# Shaping a minibinder against a bacterial protein-glutamate methylesterase

The target, a bacterial protein-glutamate methylesterase: MSELPLPELAARPIEAIVIGASAGGVEALSEILPALRRGAAVATMVVLHLPRERPSLLAQIFADRCRQPVVEAQDKEPAQAGVIHFAPPDYHLLVDRSEDGPILAMSNDELVNYSRPAIDVLFESAADVYGPRLLGILLTGGNHDGAAGMQAIARAGGVTVVQSPQQAQVPYMPAQALAMGNIDYVLTLQQIADLLRTLGASGLAQEKERR

The starting design, a 94-residue helical minibinder: SLWYRAKLGIENSNLTKEQKQKGYRVLQLILDISMDSELILFFLAFVIRKKGNGEYISKKFLNAVKEEIEEYVDDIVETGEELKKAIKEFFKAL

Here is the predicted structure of the unmutated complex.
């Protein structure tokens, strides 16, 4: 049923979302990112494999379609709640700890899974920082990047979601992750959008965590 | 799909008949799925929506989008020159 476990997911104290995609990912992201509500108390980080290593207007155009600010990540900036951060071309995007909370880091280290940015790098580093408060989403694509990262998210107690391979334009990426096991949900893009729409209710309510 | 969304965007727009025909020509030349084609379609759909709905877009930004599309087209060896010409004609008509 399309209305399966949204109440259970919405009840979890998710603080961060990491999303990975490759071929077909621009359309998939166009379907789900606008669902994130303005001021929602979650930080979103995205790796989209691109064919080029040069600057792109992609984030600016996504910002036009989204209710949240969409930016290219910068080294050592905070992982900001209510903001969508895209990995810039030709750098790995990582989440790291700091005195003031999670920060973003960028690295030009070697390729991972023949990729830079690599989905596994973002997912593994975010899993280490956020643990059970992380939602990982792996969408359409044509390689195996992200599958190991989803396992890392599962081991850290985070929530693992893959786009339904039956729906994905290029099913290989979500299917590889699904085949490795430890995937909590297999969802269509519409179901993922519905989930994202529920996350991080009013920023004021979420920021007033129990004290 | 992005292709179908762009097609509907043209049909439902306030673009002139000439602009619609030039847009359809571009879409006809883009019938394959690849990352380059997907990005071209994503940028085209943005432009079609802005111009077709009478929404503001500066000439500077519109030209920047056209240039990015043209760079992706340069990587499409099989159909690149014909597609590039069609894109230039479409943007010129906008």
């Amino acid at each position: 049923m399309s209305e399966l476990p949204l109440p259970e997911l919405a009840a979890r104290p998710i603080e961060a979302i990491v999303i990975g995609a490759s071929a077909g990912g621009v359309e998939a992201l166009s379907e789900i990112l606008p669902a994130l509500r303005r001021g929602a108390a979650v930080a979103t980080m995205v790796v989209l494999h691109l064919p080029r290593e040069r600057p792109s207007l992609l984030a600016q155009i996504f910002a036009d379609r989204c209710r949240q600010p969409v930016v290219e990540a910068q080294d050592k900036e905070p992982a900001q709640a209510g903001v969508i951060h895209f990995a810039p071309p030709d750098y790995h995007l990582l989440v790291d700890r700091s005195e003031d909370g999670p920060i973003l880091a960028m690295s030009n280290d070697e390729l991972v899974n023949y990729s830079r940015p690599a989905i596994d790098v973002l997912f593994e580093s975010a899993a280490d920082v956020y643990g059970p408060r992380l939602l990982g989403i792996l969408l359409t694509g044509g390689n195996h990047d992200g599958a190991a990262g989803m396992q890392a998210i599962a081991r850290a107690g985070g929530v693992t979601v893959v786009q339904s391979p039956q729906q994905a334009q290029v099913p290989y990426m979500p299917a590889q992750a699904l085949a490795m096991g430890n995937i909590d949900y297999v969802l269509t893009l519409q179901q993922i959008a519905d989930l994202l729409r529920t996350l991080g209710a009013s920023g004021l309510a979420q920021e007033k965590e129990r004290r | 799909s992005l292709w179908y969304r762009a097609k509907l965007g043209i049909e439902n727009s306030n673009l002139t008949k000439e602009q619609k025909q030039k847009g359809y020509r571009v879409l006809q030349l883009i019938l394959d799925i690849s990352m380059d084609s997907e990005l071209i379609l994503f940028f085209l759909a943005f432009v079609i929506r802005k111009k077709g709905n009478g929404e503001y877009i500066s000439k500077k930004f519109l030209n920047a989008v056209k240039e990015e599309i043209e760079e992706y087209v340069d990587d499409i060896v099989e159909t690149g020159e014909e597609l590039k010409k069609a894109i230039k004609e479409f943007f010129k008509a906008l």

The site on the target centres on a hydrophobic patch formed by V26, L50, P51, L57, L58, I61 and F62. Beside it, a loop passes through A23 and G24 into a helix that begins with G25, V26 and E27. Charged residues line the rim, with R52 and R54 on a loop and D64 and R65 on a helix. Nearby lie G142 and the stretch from Q169 to Y172.

The starting binder covers the patch with L39, F42, F43 and F46 from its second helix, while its third helix runs past target R52, R54 and L57. All structures and binding effects described here are computed, and none has been measured. Each round changes the running best, which at first is the starting design.

## Round 1: E38->Q/F46->L

With E38->Q/F46->L, the design is predicted to bind far worse than the start. Binder E38 hydrogen-bonds to the target backbone from G24 to E27, where the exposed NH groups at the start of a helix suit a carboxylate. Glutamine keeps the shape but lacks the charge, and leucine offers less surface than binder F46 lays against target I61 and D64. The variant has no reliable modelled placement, and either change could be responsible.

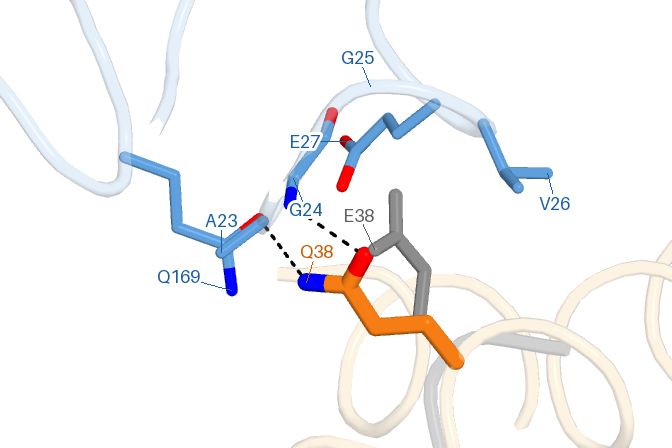
E38->Q beside target A23 to E27, with the old side chain gray, the new one orange and the target's residues blue. Here and below, any dashes link polar atoms that lie close in one sampled model; the text goes by what most predictions agree on, which may be fewer bonds.

## Round 2: E38->L/E68->L

The pair E38->L/E68->L ranks worse than the starting design. Binder E68 hydrogen-bonds to target S56 and the backbone of L57, so both replaced glutamates serve as partners for the target's main chain. A leucine side chain can make no such bond. That is a plausible cost, though the variant's position is too uncertain to confirm it.

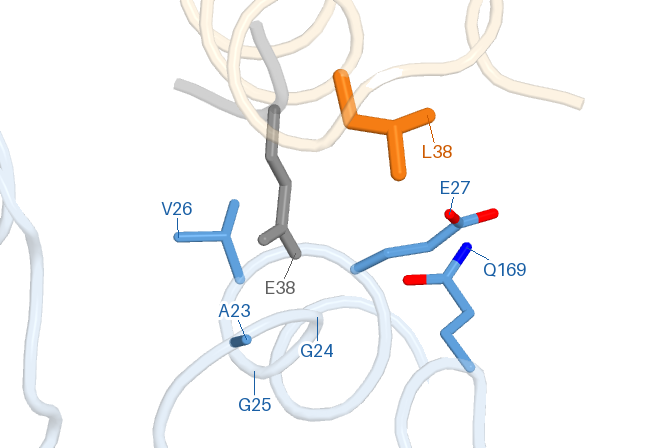
E38->L with target G24, G25, V26 and E27.

## Round 3: S1->K

Predicted affinity is lower with S1->K, so the start remains the running best. Binder S1 uses its backbone to hydrogen-bond to target E27. Lysine could in principle keep that bond and add a complementary charge, yet no dependable complex emerges. The contacts do not explain the loss.

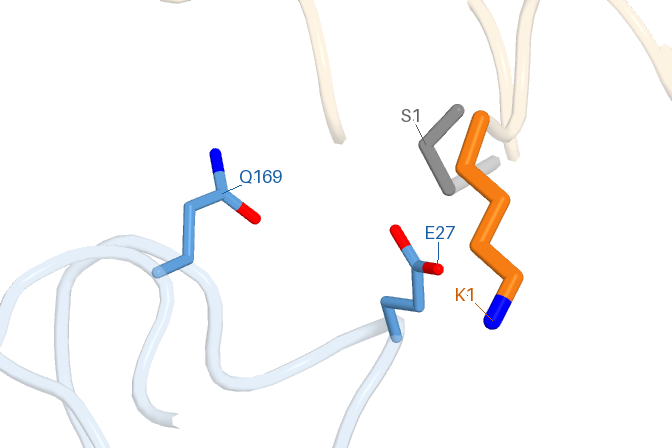
S1->K near target E27 and Q169.

## Round 4: D36->F/A64->E

The design carrying D36->F/A64->E is predicted to bind far better and becomes the running best. Where binder D36 has no consistent partner, F36 rests against target P51 and R52. An aromatic ring suits both the proline ring and the long arginine side chain. Binder position 64 only grazes target L57, whether alanine or glutamate, so F36 looks the likelier contributor, but neither change is tested alone.

The interface also shifts elsewhere. In the binder's first helix, W3 gains packing against target G142 and V170, and Y4 against target P171. In exchange, binder L2 loses its packing on target E27, binder L39 leaves target P51, and binder E38 gives up its bond to target G25.

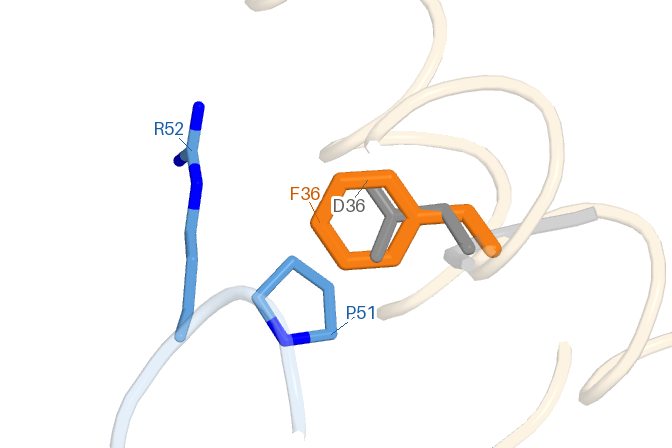
D36->F beside target P51 and R52.

## Round 5: L31->T/F43->Y

L31->T/F43->Y ranks far worse than the new running best. Binder L31 lies against target A23 and V170, contacts that the shorter, more polar threonine does not hold. Binder Y43 still covers target L57, L58 and I61, but brings a hydroxyl to a hydrophobic surface. The recently gained packing of binder W3 and Y4 disappears while several starting contacts return, which suggests that the pair undoes a favorable seating of the first helix.

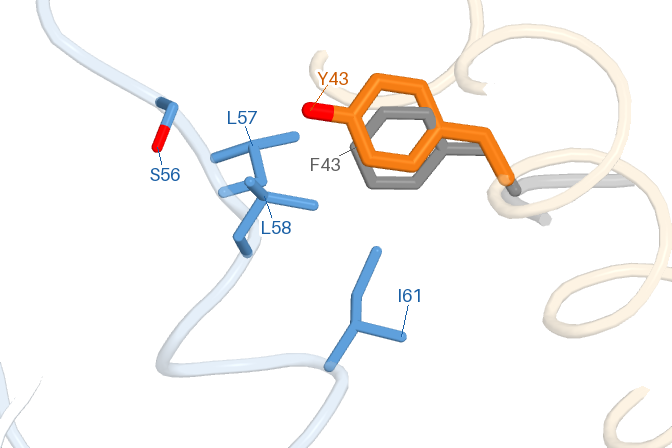
F43->Y among target S56, L57, L58 and I61.

## Round 6: W3->K/E82->Y

Predicted affinity is much lower after W3->K/E82->Y. The broad ring of binder W3 spans target G142, V170 and Y172, a surface that a flexible, charged lysine would probably cover poorly. Binder E82 has only glancing contact with target R52. Losing the tryptophan is the more obvious explanation, but the changes come together and the variant cannot be placed reliably.

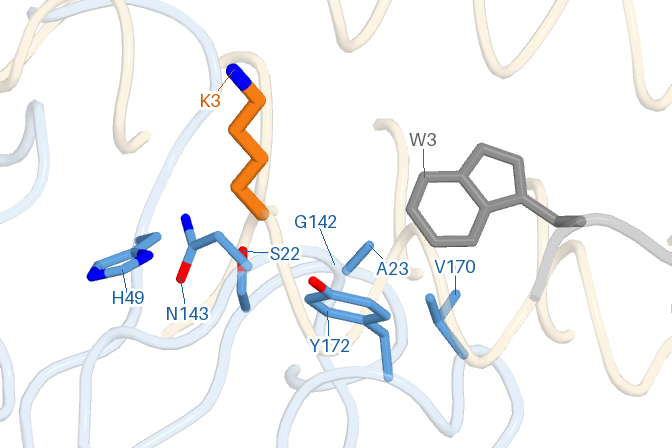
W3->K, overlaid on the earlier design's pose, with target G142, V170 and Y172.

## Round 7: K50->H/T79->E

The variant K50->H/T79->E is predicted to bind far worse. In the running best, binder K50 forms a salt bridge with target D64, and binder T79 hydrogen-bonds to target R52. Histidine is shorter than lysine and mostly uncharged, so it probably weakens the bridge. Glutamate might seem a natural partner for the arginine, but the modelled arrangement is too uncertain to show whether they meet.

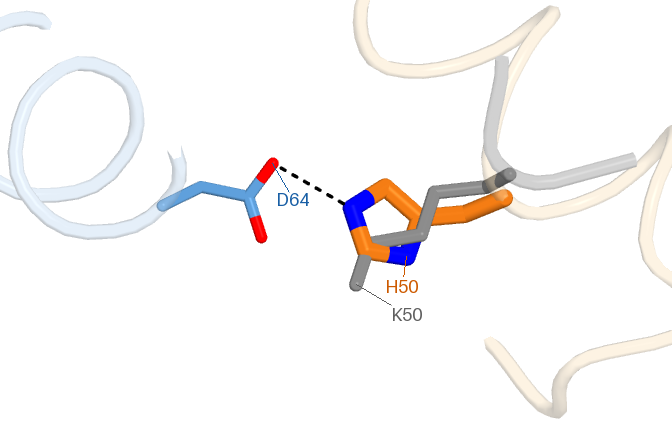
K50->H with target D64.

## Round 8: F43->W/F61->M

F43->W/F61->M ranks about the same as the running best and is not carried forward. Binder W43 keeps contact with target L57 and I61 but loses L58. Binder F61 sits against target L57, Q60 and I61, whereas methionine merely brushes Q60. This region appears to tolerate some exchange of large hydrophobic residues, although a gain from one change could mask a loss from the other.

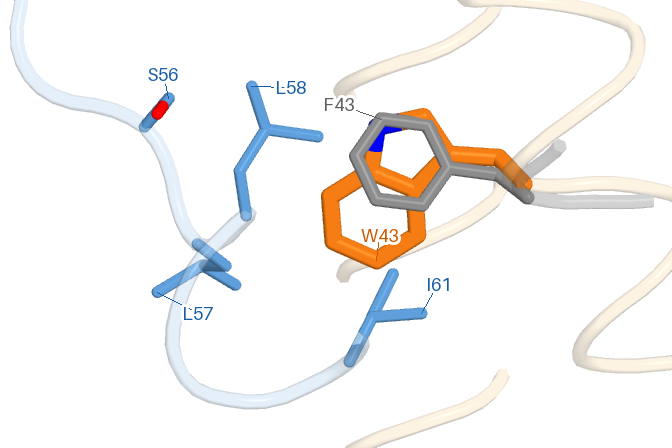
F43->W with target S56, L57, L58 and I61.

## Round 9: Y4->I/E68->F

With Y4->I/E68->F, predicted affinity is far lower. Binder Y4 lies across target P171, Y172 and A175, and isoleucine lacks its flat face and reach. In the running best, binder E68 only skims the target loop from R54 to L57, where phenylalanine would put bulk in place of charge. No trustworthy placement results, and the two effects cannot be separated.

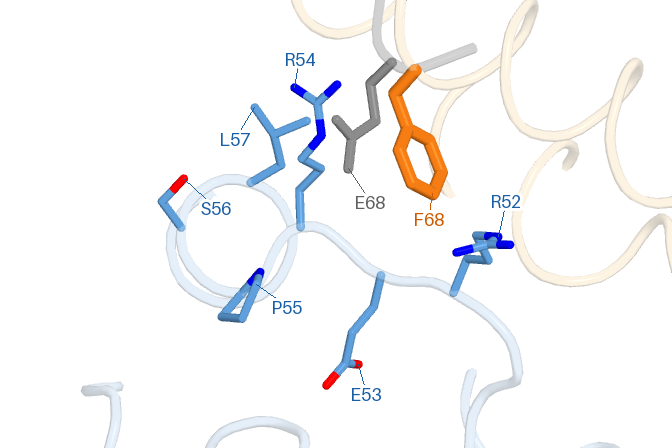
E68->F alongside the target loop from R52 to L57.

## Round 10: F36->N/E78->D

The combination F36->N/E78->D ranks far worse. Both changes affect partners of target R52: binder F36 lies against it and the neighbouring P51, while binder E78 forms a salt bridge with it. Asparagine removes the aromatic surface, and aspartate shortens the acid's reach. A loosened hold on this loop is a reasonable inference, though the variant's own contacts are unresolved.

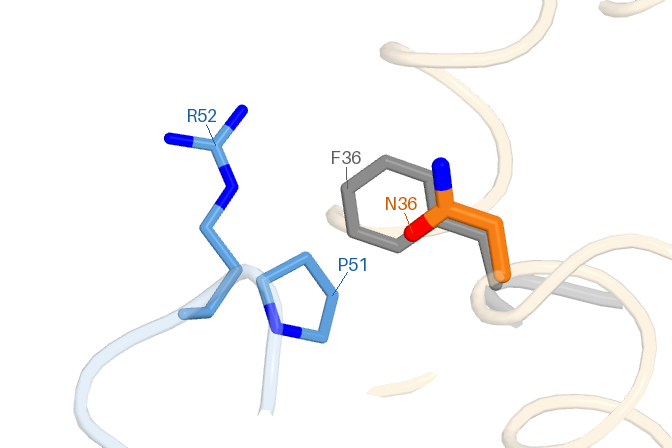
F36->N next to target P51 and R52.

## Round 11: W3->R/E38->L

W3->R/E38->L is predicted to bind much worse. It removes the binder's indole from target G142, V170 and Y172, along with the carboxylate that bonds to the backbone of target G24, V26 and E27. The complex is poorly defined, as in the earlier variants at either position. The pattern suggests that both binder residues matter, although neither is changed alone.

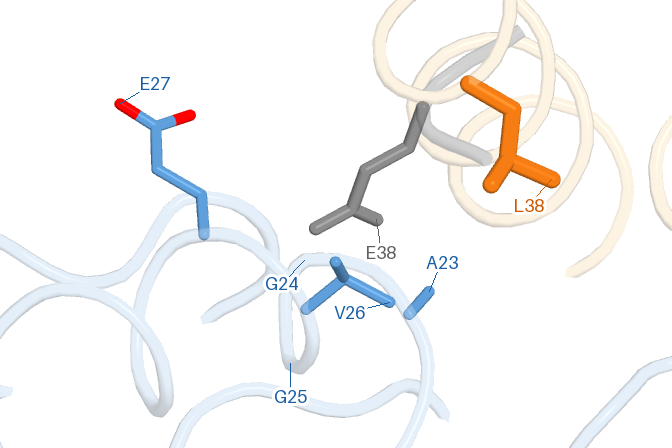
E38->L, overlaid on the earlier design's pose, with target A23 to E27.

## Round 12: M35->L

The single change M35->L ranks worse. Binder M35 reaches target L48 and P51, while leucine touches only P51. Binder D32 also loses its packing on target P51, and binder T79 its bond to target R52, although binder E38 regains its bond to target G25. Methionine's longer, unbranched chain seems to fit this spot better than a branched residue of similar hydrophobicity.

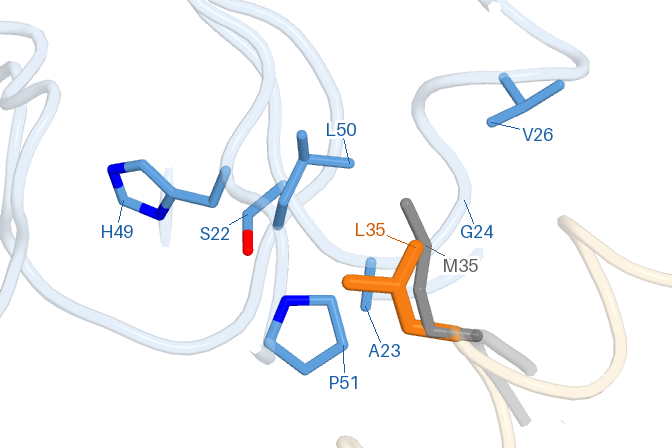
M35->L with target A23, V26, H49, L50 and P51.

## Round 13: G80->S

Predicted affinity is higher with G80->S, which joins D36->F/A64->E in the running best. Neither glycine nor serine at this binder position makes a lasting contact with the target, and the only gain is packing between binder E68 and target S56. Serine is less flexible than glycine and may steady the third helix, but direct contacts do not account for the result.

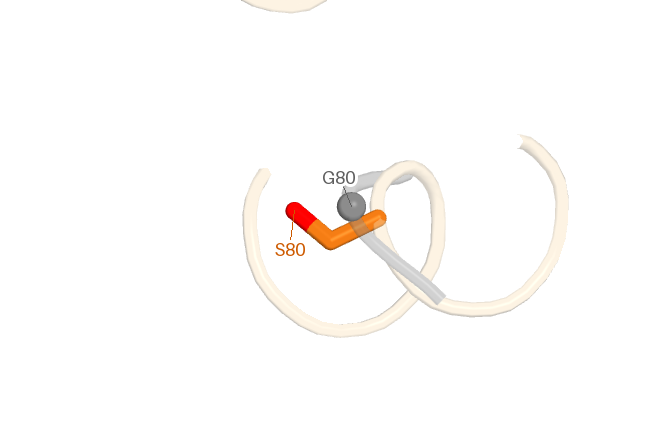
G80->S in the binder, with no target residue near enough to be drawn.

## Round 14: Q28->E

With Q28->E, the design is predicted to bind far worse than the updated running best. Binder Q28, in the second helix, has no regular partner on the target, and the variant finds no well-defined position. The added negative charge may disturb the binder itself, perhaps through its own D32 one turn away. The interface contacts offer no explanation.

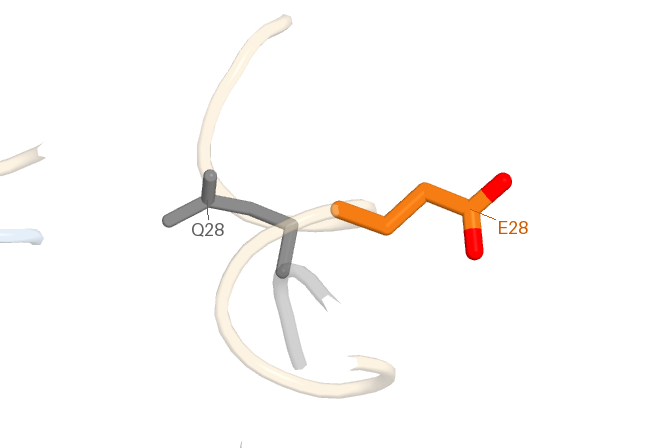
Q28->E, overlaid on the earlier design's pose, with no target residue close enough to show.

## Round 15: E78->D

On its own, E78->D ranks far worse. Binder E78 forms a salt bridge with target R52, and aspartate offers the same charge on a chain shorter by one methylene. Reach may therefore matter, as may aspartate's lower preference for helices, but the uncertain complex cannot distinguish them. This change could also suffice to explain round 10, so that loss cannot be assigned to F36->N.

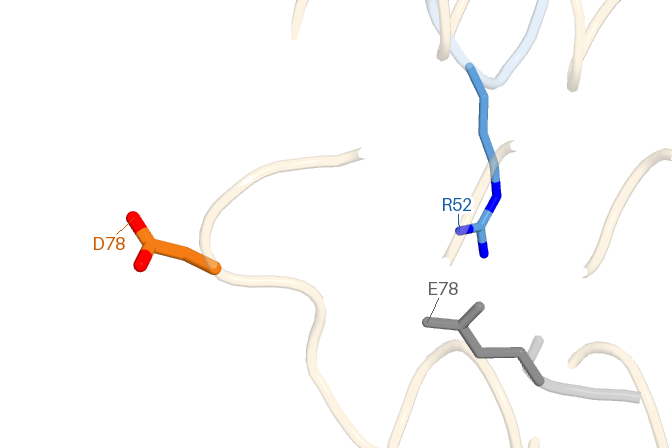
E78->D, overlaid on the earlier design's pose, with target R52.

## Round 16: K50->R/E68->H

Predicted affinity is much lower for K50->R/E68->H. Binder K50 pairs with target D64, and in this running best binder E68 nestles against target S56 and L57, hydrogen-bonding to the serine and to the leucine's backbone. Arginine preserves the positive charge in a different shape, while histidine removes the carboxylate. Either could upset the fit, and no reliable geometry shows which.

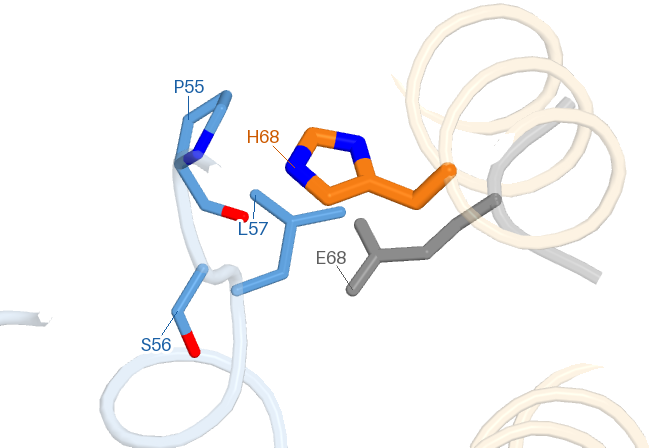
E68->H near target P55, S56 and L57.

## Round 17: S1->N/A45->D

S1->N/A45->D is predicted to bind better, and both changes are kept. Whereas binder S1 hardly reaches target Q169 and P171, N1 hydrogen-bonds to the backbone of Q169 and rests on P171. Binder A45 has no stable partner, but D45 forms a salt bridge with target R65. Elsewhere, binder L8 gains contact with target Y172. Binder L39 and Y72 lose their packing on target L58 and R54 respectively, and binder E68 loses its bond to target S56. Both new side chains plausibly help, though their shares are unknown.

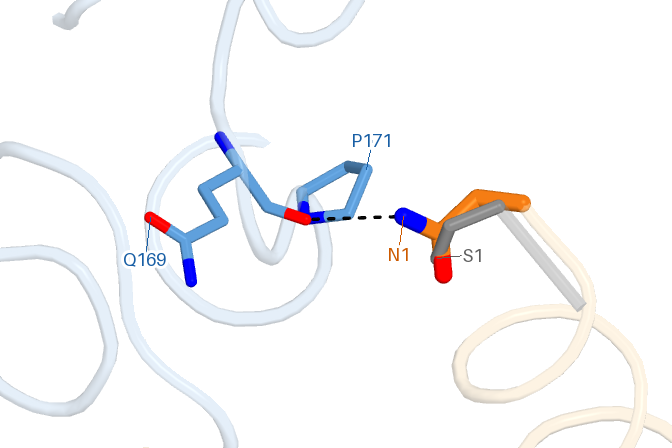
S1->N with target Q169 and P171.

## The final design

The best design overall carries S1->N/D36->F/A45->D/A64->E/G80->S. It ranks far better than the start, and its interface is predicted with confidence.

Its sequence: NLWYRAKLGIENSNLTKEQKQKGYRVLQLILDISMFSELILFFLDFVIRKKGNGEYISKKFLNEVKEEIEEYVDDIVETSEELKKAIKEFFKAL

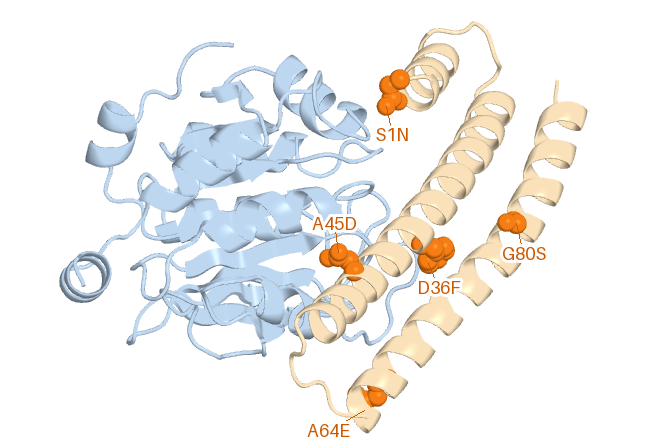
The whole final complex, with the target pale blue, the binder pale orange and the side chains that differ from the start as orange spheres.

## What this target wants from a binder

The predictions favor a broad hydrophobic centre. Binder F42, F43, F46 and F61 surround target I61 and its neighbours, with some apparent latitude for other large hydrophobic residues at 43 and 61. Around target P51, the favored binder has methionine at 35 and phenylalanine at 36. Aromatic W3 and Y4, together with L31, extend the binder's coverage to target G142 and V170 to Y172.

Around this centre, the predictions favor well-placed polar groups. Binder glutamates at 38 and 68 and asparagine at 1 engage the target's backbone. Binder E71, D75 and E78 meet the target arginines R52 and R54, supported by binder T79. Binder K50 and D45 complement target D64 and R65.

The single changes that the predictions disfavor are S1->K, Q28->E, M35->L and E78->D. Paired changes suggest, less firmly, avoiding the loss of binder W3, Y4, E38, K50 or E68, and added polarity at 31 and 43. Similar chemistry does not ensure similar predicted affinity here, and binder positions with no direct contact, such as 28 and 80, can move it in either direction.